Client: The site on my target, a bacterial HIT domain-containing protein, mixes greasy leucine, isoleucine and proline side chains with charged ones, largely on loops. A binder has to cover the former without stranding the latter away from water.

The target sequence is MDCLFCKIIKKEIPAEIIYEDDRSLAILDINPRAPGHAMVMPKIHSQTILDLPENKLGLLFEAVKKVAGLIQKGLKPEGFTIGINQGRISGQVIDHLHVHVIPRFEGDGGASVHSVVNNPPKESLKDIADKIKVKS

The starting nanobody is QWQLVESGGGLVQAGGSLRLSCTASGFIVRDVYSGWYRQTAGNEREWVAFILINGKIFYADSVKGRFTISRDNAKNTVYLQMNSLKPEDTAVYYCATISSKHGWRSSWGQGTPVTVSS

This is the structural model for those sequences.
Amino acid sequence: MDCLFCKIIKKEIPAEIIYEDDRSLAILDINPRAPGHAMVMPKIHSQTILDLPENKLGLLFEAVKKVAGLIQKGLKPEGFTIGINQGRISGQVIDHLHVHVIPRFEGDGGASVHSVVNNPPKESLKDIADKIKVKS
Amino acid sequence: QWQLVESGGGLVQAGGSLRLSCTASGFIVRDVYSGWYRQTAGNEREWVAFILINGKIFYADSVKGRFTISRDNAKNTVYLQMNSLKPEDTAVYYCATISSKHGWRSSWGQGTPVTVSS
């Protein structure tokens, strides 16, 4: 398997590992946006959140919580931005699901998740919601 | 077609030095993670040094302080400078690269033997 993250999980390629359990691994991002910028991933290879079995989604986010806690204790950030880039259009370069945990500090020059895109809808919120809702 | 060609292995006495080279063709080493691996008889290959796209470097504990990995983008070559060699460094050395675009590329079928005599 040619996946970079799978090779890191198997210890075939080195990384700065900050957390590991039976199901999940967390490493520091090599192009960090902040001190302690980490990526938390399932050890099972899944490309997106839609591909990961439902019974493993909870375990992944338990690991995210633990990793945020470790970073909080060690670096004392003022907050976090936690998110997933899904698909090439959103900036996913490695096709192995990973959750970014980005520590936030006063003066870090960052913004909120509202700033990621600027493509407001022309339709009403009700019309958009009607397209999304499950219809029986 | 891509190719990785390594050289620089040989027989050396303990305390000596060797410089291994891994020259790429068909792709650019600046755009890939690059590493050196070694394999002793009866063991699995293990990484010994890695240089990432952004220049960050990792060393295995067993070689830290003695080995230096570097990248010469103009020559499209990755080097492993091995100093203060010990008999336990005796192995076949391989180079490998990985990127999200092109996947894994390695010299697994070739390698360059290094023998360190006491």

Consultant: The structures and binding effects here are all computed estimates, which only experiments could confirm. Numbering runs sequentially along each chain, without an antibody scheme. Replacements are always in the binder, and each variant is compared with the best design so far, the reference.

Client: Phe58 in CDR2 rests against target Pro14, Ala15 and Glu16, while Ser100 in CDR3 has no lasting contact. Does Phe58Ile + Ser100Tyr raise, lower or preserve binding?

Consultant: It lowers predicted binding sharply, and no reliable bound structure emerges. Branched isoleucine may fit poorly where a flat ring lies, but either replacement could be responsible.

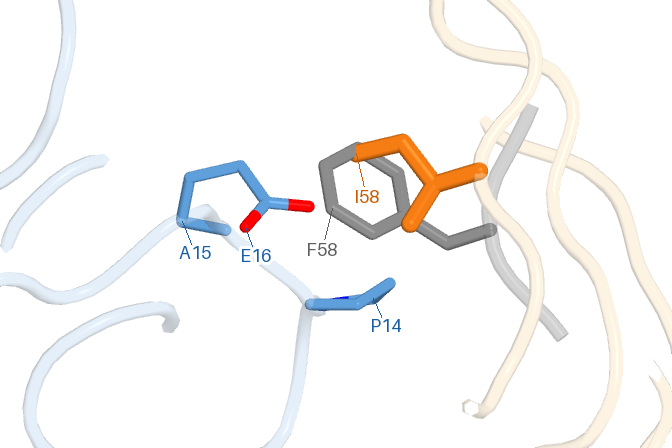
Phe58Ile is shown beside target Pro14, Ala15 and Glu16, with the old side chain gray, the new one orange and target residues blue. The close-ups each come from a single predicted structure, whose polar contacts are dashed; the text follows the consensus of the predictions, so the two can differ.

Client: Would Phe58Lys alone, at that same target stretch, hurt how the binder sticks?

Consultant: Yes, it is predicted to hurt badly, leaving the binder's placement uncertain. Lysine could pair with target Glu16, but probably cannot cover the proline as an aromatic ring does.

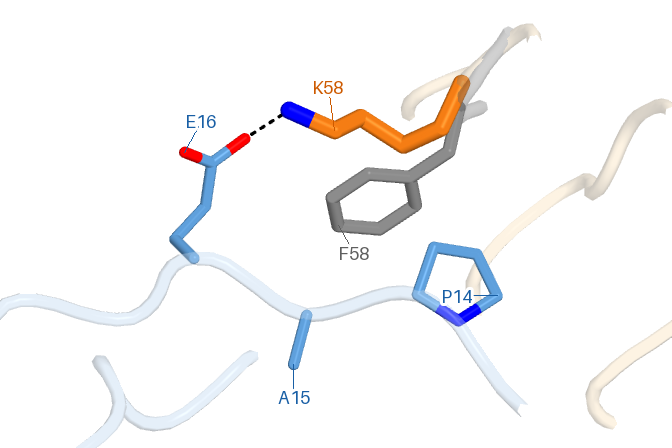
Phe58Lys is shown with target Pro14, Ala15 and Glu16.

Client: Phe58Leu + Gly103His changes that ring and a CDR3 glycine that grazes target Asp2. Does this variant bind less or more avidly?

Consultant: Much less avidly, by prediction, with no trustworthy complex to inspect. Leucine keeps the position greasy, but its effect cannot be separated from the glycine's loss.

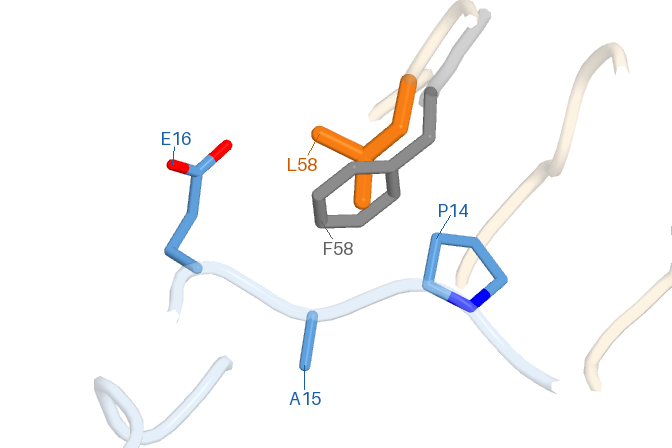
Phe58Leu appears beside target Pro14, Ala15 and Glu16.

Client: Assess whether Gly103Ala alone, next to target Asp2, is likely to gain or lose affinity.

Consultant: It is expected to lose a great deal, and the binder finds no settled position. So faint a contact does not explain that. The loop may need glycine's backbone freedom, or lack room for a side chain.

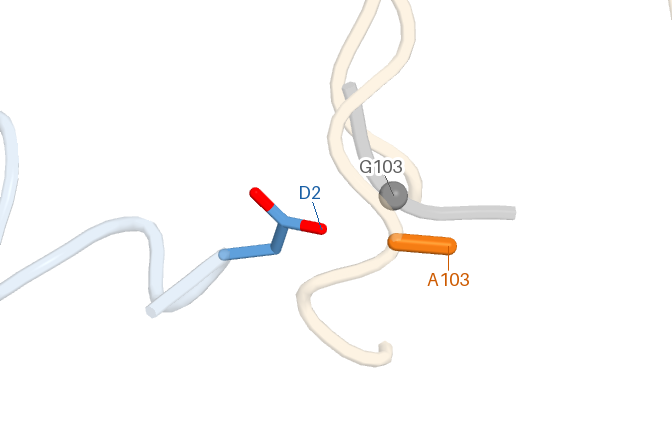
Gly103Ala is shown near target Asp2.

Client: Ser100 has no steady partner, and Trp104 in CDR3 only brushes target Asp2 and Lys7. True or false: Ser100Phe + Trp104Ser would favor binding.

Consultant: False; it is predicted to disfavor binding. Phe100 lies against target Leu4 and Ile94, and Ser104 against target Asp2. The new greasy contact may not repay the removal of tryptophan, though neither replacement is isolated.

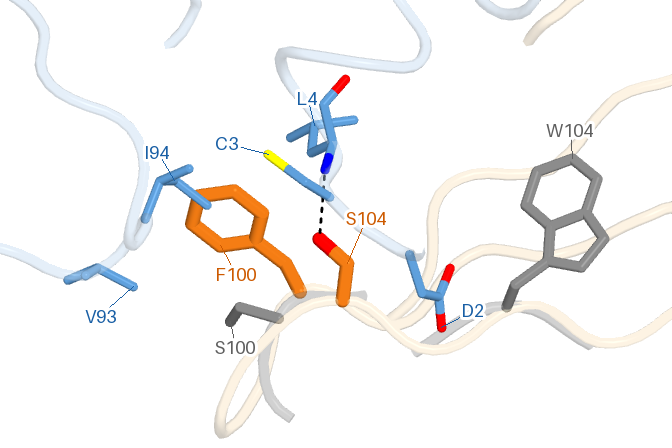
Ser100Phe + Trp104Ser is shown near target Asp2, Leu4 and Ile94, with the old binder laid onto the new pose.

Client: Ser106 in CDR3 also lacks a stable contact. Indicate whether Ser106Tyr raises, lowers or preserves binding.

Consultant: It raises predicted binding greatly, and this variant becomes the reference. Tyr106 lies along target Lys7 and hydrogen-bonds to target Glu12. Tyrosine plausibly suits this mixed surface because its ring can cover lysine's hydrocarbon stem while its hydroxyl reaches a carboxylate too distant for serine.

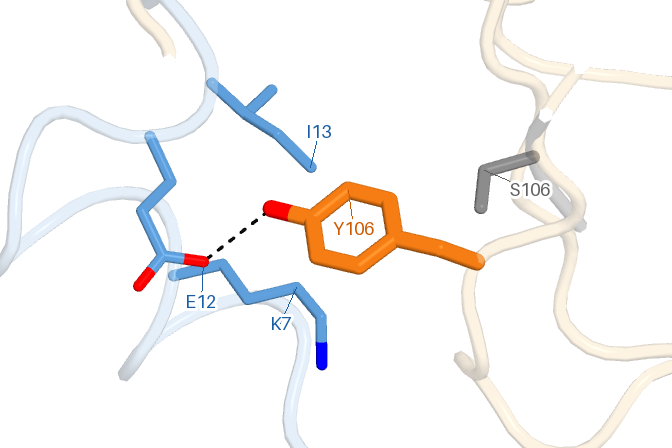
Ser106Tyr is shown with target Lys7, Glu12 and Ile13, with the old binder laid onto the new pose.

Client: With Tyr106 in place, Phe58 still covers target Pro14, Ala15 and Glu16. Would Phe58Lys hurt now?

Consultant: Yes, the modelled loss is large, with no dependable bound arrangement. The added CDR3 contact apparently cannot make up for this change in CDR2.

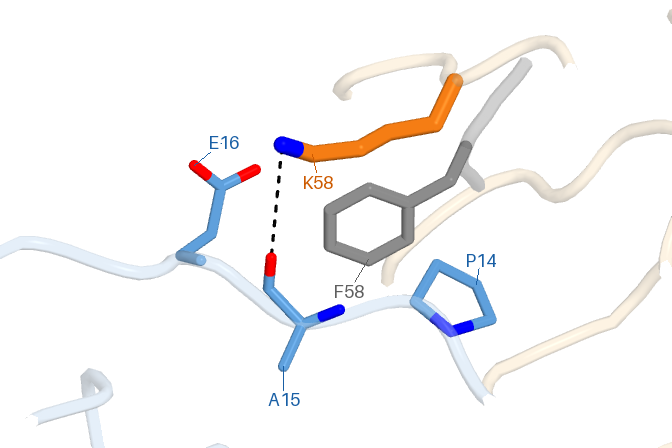
Phe58Lys appears alongside target Pro14, Ala15 and Glu16.

Client: In this reference, Trp104 sits on target Leu4 and Ile94, and its backbone hydrogen-bonds to target Lys7. Binder Arg105 leans on target Asp2. Does Trp104Ile + Arg105Asn bind less or more avidly?

Consultant: Far less avidly in the prediction, and its contacts cannot be assigned. Shrinking the hydrophobic surface and removing a positive charge near aspartate could both contribute.

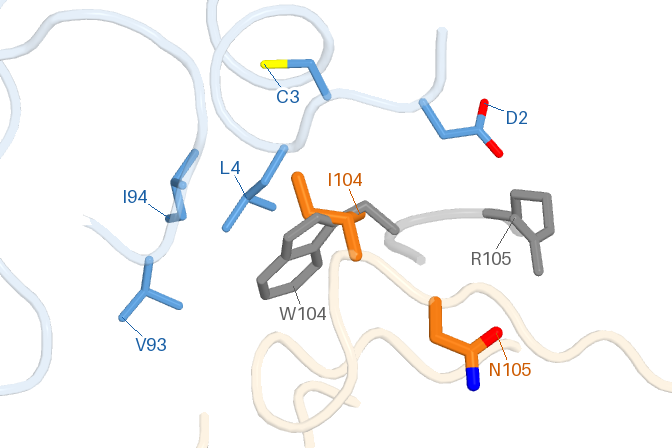
Trp104Ile + Arg105Asn is shown near target Asp2, Leu4 and Ile94.

Client: Ile98 in CDR3 touches target Lys7 and Ile13, and Phe58 covers the stretch around target Pro14. Is Phe58His + Ile98Tyr likely to gain or lose affinity?

Consultant: It is predicted to lose heavily, without a convincing docked structure. Histidine is smaller and more polar than phenylalanine, and tyrosine may crowd the isoleucine's space, but the blame cannot be divided.

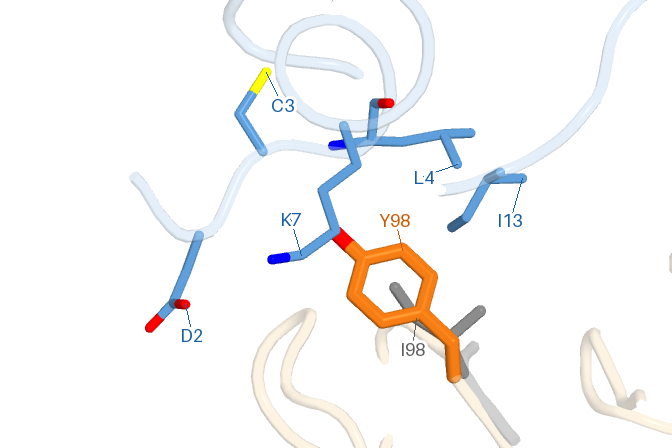
Ile98Tyr is shown with target Leu4, Lys7 and Ile13.

Client: True or false: Trp104Gly, removing the ring from target Leu4 and Ile94, would favor binding.

Consultant: False; computed binding weakens. Gly104 keeps the backbone hydrogen bond to target Lys7, and binder Gly103 gains a backbone-to-backbone bond with target Cys3. However, binder Asn54 loses its packing against target Ile30, as does binder Ile98 against target Lys7. The lost packing probably outweighs the new bond.

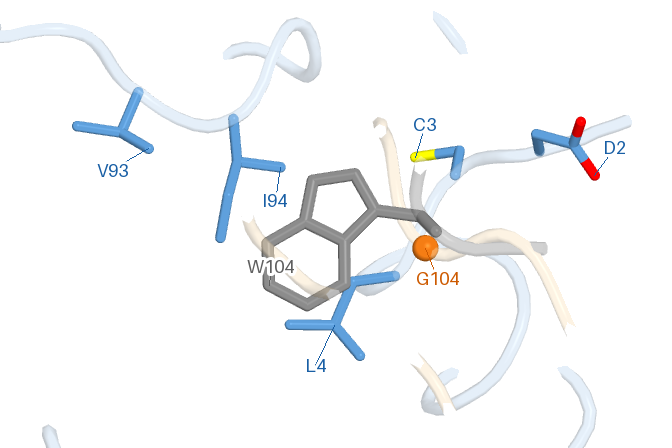
Trp104Gly appears near target Cys3, Leu4 and Ile94.

Client: Phe58Asn + Arg105His alters the ring over target Pro14 and the arginine against target Asp2. Does it raise, lower or preserve binding?

Consultant: It lowers modelled binding steeply, and the complex is unresolved. A small amide seems a poor cover for proline, although the arginine replacement may matter too.

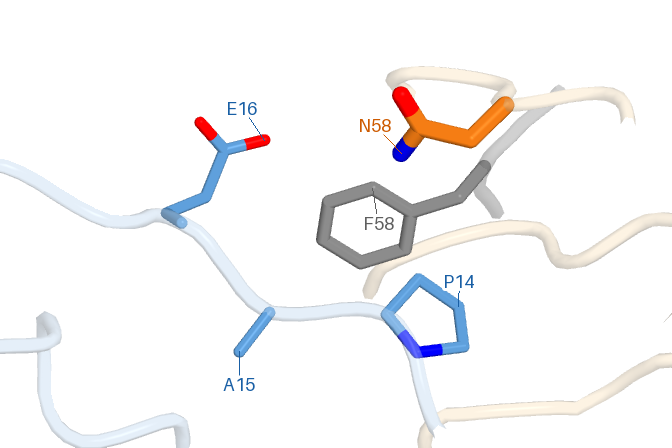
Phe58Asn is shown beside target Pro14, Ala15 and Glu16.

Client: Tyr33 in CDR1 currently contacts target Ile30, and Tyr106 engages target Lys7 and Glu12. Would Tyr33Ile + Tyr106Val hurt?

Consultant: Yes, it is predicted to hurt severely, with no credible binding geometry. Valine has neither tyrosine's reach nor its hydroxyl, so it presumably gives up the bond to the glutamate. The cost of Tyr33Ile itself is unknown.

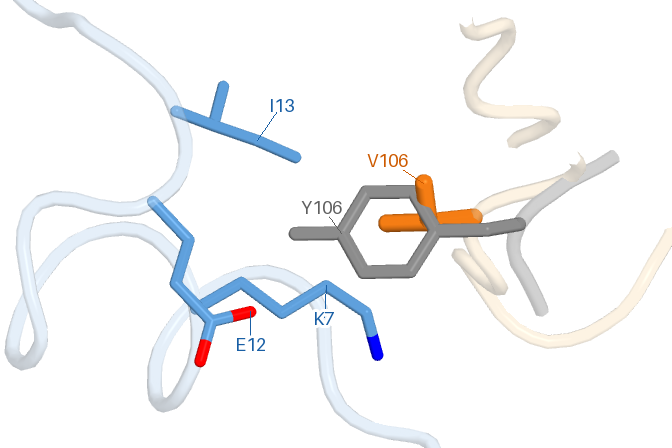
Tyr106Val is shown with target Lys7, Glu12 and Ile13, with the variant laid onto the earlier design's pose.

Client: Asn54 in CDR2 touches target Ile30 and hydrogen-bonds to its backbone, while Trp104 covers target Leu4 and Ile94. Does Asn54Pro + Trp104Tyr bind less or more avidly?

Consultant: Much less avidly, as computed, and its placement is unreliable. Proline cannot donate a hydrogen bond and may distort CDR2, but the smaller ring at 104 could also contribute.

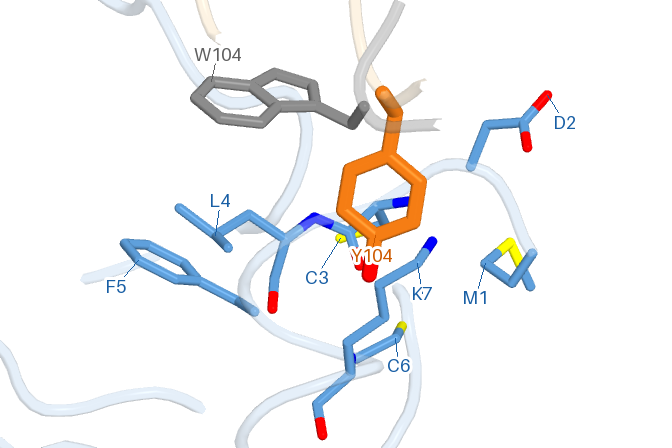
Trp104Tyr is shown near target Met1 through Lys7, with the variant laid onto the earlier design's pose.

Client: Leu52 in CDR2 only skims target Pro14 and Ile30, and Trp104 still lies on target Leu4 and Ile94. Assess whether Leu52Tyr + Trp104Gly gains or loses affinity.

Consultant: It is expected to gain affinity, and both replacements pass into the new reference. Tyr52 nestles against target Ile13 and Ile30 and hydrogen-bonds to the backbone of target Pro14. Gly104 keeps its backbone bond to target Lys7. Binder Asn54 gains a hydrogen bond to target Asn31, while binder Arg105 leaves target Asp2.

Since Trp104Gly alone is unfavorable, the gain points to Tyr52, which probably fills an underused hydrophobic space while satisfying a backbone polar group.

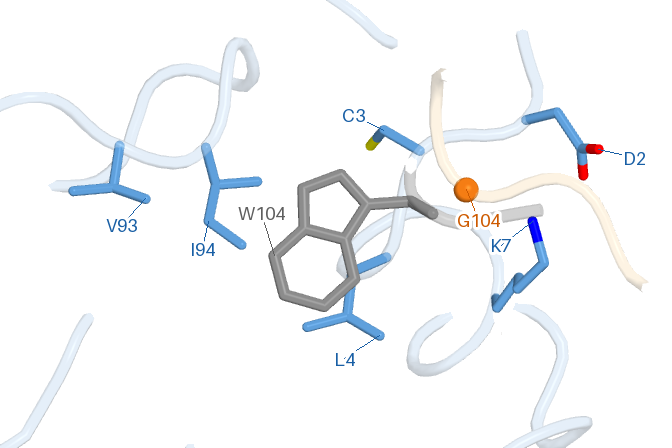
Trp104Gly is shown with target Leu4, Lys7 and Ile94.

Client: Phe58 remains against target Pro14, Ala15 and Glu16. True or false: relative to this reference, Phe58Lys would favor binding.

Consultant: False; it is predicted to disfavor binding strongly. Yet Lys58 touches target Pro14, hydrogen-bonds to the backbone of target Ala15 and forms a salt bridge with target Glu16. Binder Gly103 and Arg105 also pick up target Cys3 and Asp2 respectively, though binder Ile98 loses target Lys7. Polar groups must shed water to pair up, so these bonds probably return less than the ring's packing does.

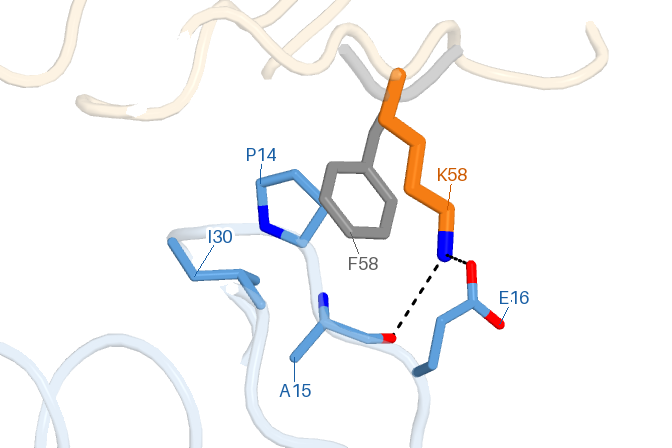
Phe58Lys is shown among target Pro14, Ala15, Glu16 and Ile30.

Client: Lys56 in CDR2 now makes only glancing contact with target Ile30. Does Lys56Tyr raise, lower or preserve binding?

Consultant: It roughly preserves predicted binding, so the reference keeps Lys56. Tyr56 hydrogen-bonds to target Glu16 and rests on target Ile30. Those contacts bring no clear benefit, perhaps because they only offset the cost of displacing water.

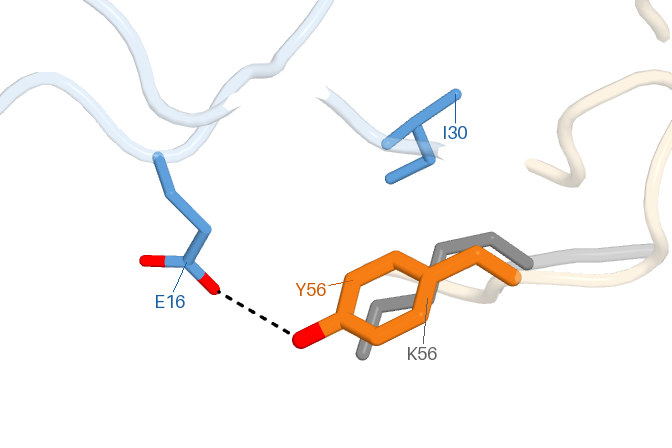
Lys56Tyr appears with target Glu16 and Ile30.

Client: Tyr52 engages target Ile13, Pro14 and Ile30, and Phe58 covers target Pro14 through Glu16. Would Tyr52Val + Phe58Ser hurt?

Consultant: Yes, the expected loss is large, and no well-defined complex forms in the model. Both rings give way to short side chains, likely leaving this hydrophobic patch poorly covered.

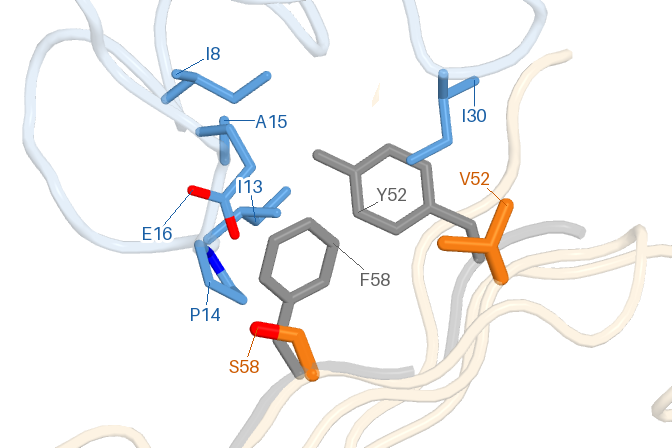
Tyr52Val + Phe58Ser is shown near target Ile13, Pro14, Glu16 and Ile30, with the variant laid onto the earlier design's pose.

Client: Tyr52Trp changes only the ring that meets target Ile13, Ile30 and the Pro14 backbone. Does it bind less or more avidly?

Consultant: Far less avidly, by prediction. Trp52 keeps the backbone bond and the contact with target Ile30, but meets target Ile8 and Ala15 instead of Ile13. Binder Ile98 also loses target Lys7. The bulkier ring may shift the binder enough to spoil packing elsewhere.

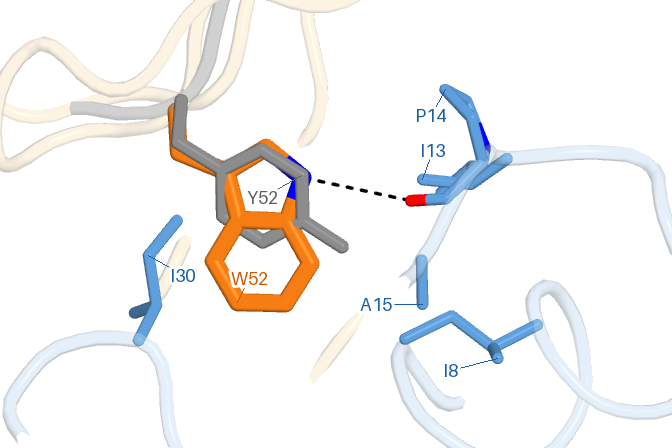
Tyr52Trp is shown with target Ile8, Ile13, Pro14, Ala15 and Ile30.

Client: Which design comes out best overall?

Consultant: The one carrying Leu52Tyr + Trp104Gly + Ser106Tyr. It is predicted to bind far better than the starting nanobody, with a confidently modelled interface.

Its sequence is QWQLVESGGGLVQAGGSLRLSCTASGFIVRDVYSGWYRQTAGNEREWVAFIYINGKIFYADSVKGRFTISRDNAKNTVYLQMNSLKPEDTAVYYCATISSKHGGRYSWGQGTPVTVSS

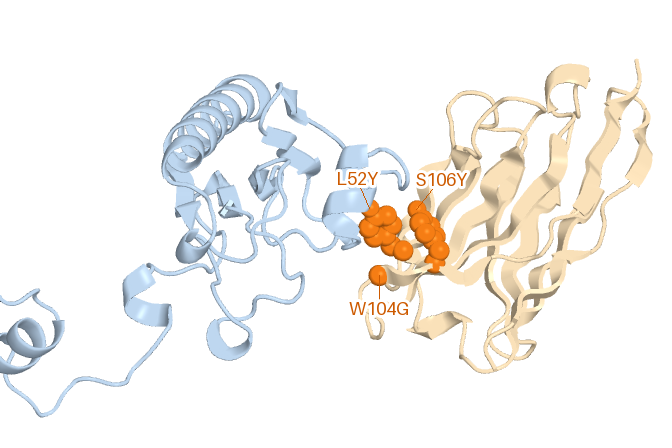
The whole final complex shows the target in pale blue and the binder in pale orange, with orange spheres marking Leu52Tyr, Trp104Gly and Ser106Tyr.

Client: What does this target want from a binder?

Consultant: The predictions favor well-fitted aromatic rings. Phe58 covers target Pro14 through Glu16. Tyr52 combines packing on target Ile13 and Ile30 with a backbone hydrogen bond, and Tyr106 spans target Lys7 and Glu12.

Around them, binder Trp47, Phe50 and Ile98 add hydrophobic contact near target Ile13 and Pro14, binder Tyr33 meets target Leu4, and binder Tyr37 and Asn54 hydrogen-bond to the target's backbone. None of these is varied alone, so their importance is inferred from contacts. Position 56 accepts lysine or tyrosine, and glycine at 104 is acceptable alongside Tyr52, though unfavorable by itself.

The predictions also favor keeping Gly103, avoiding tryptophan at 52, and retaining the ring at 58 even when lysine offers a salt bridge in its place.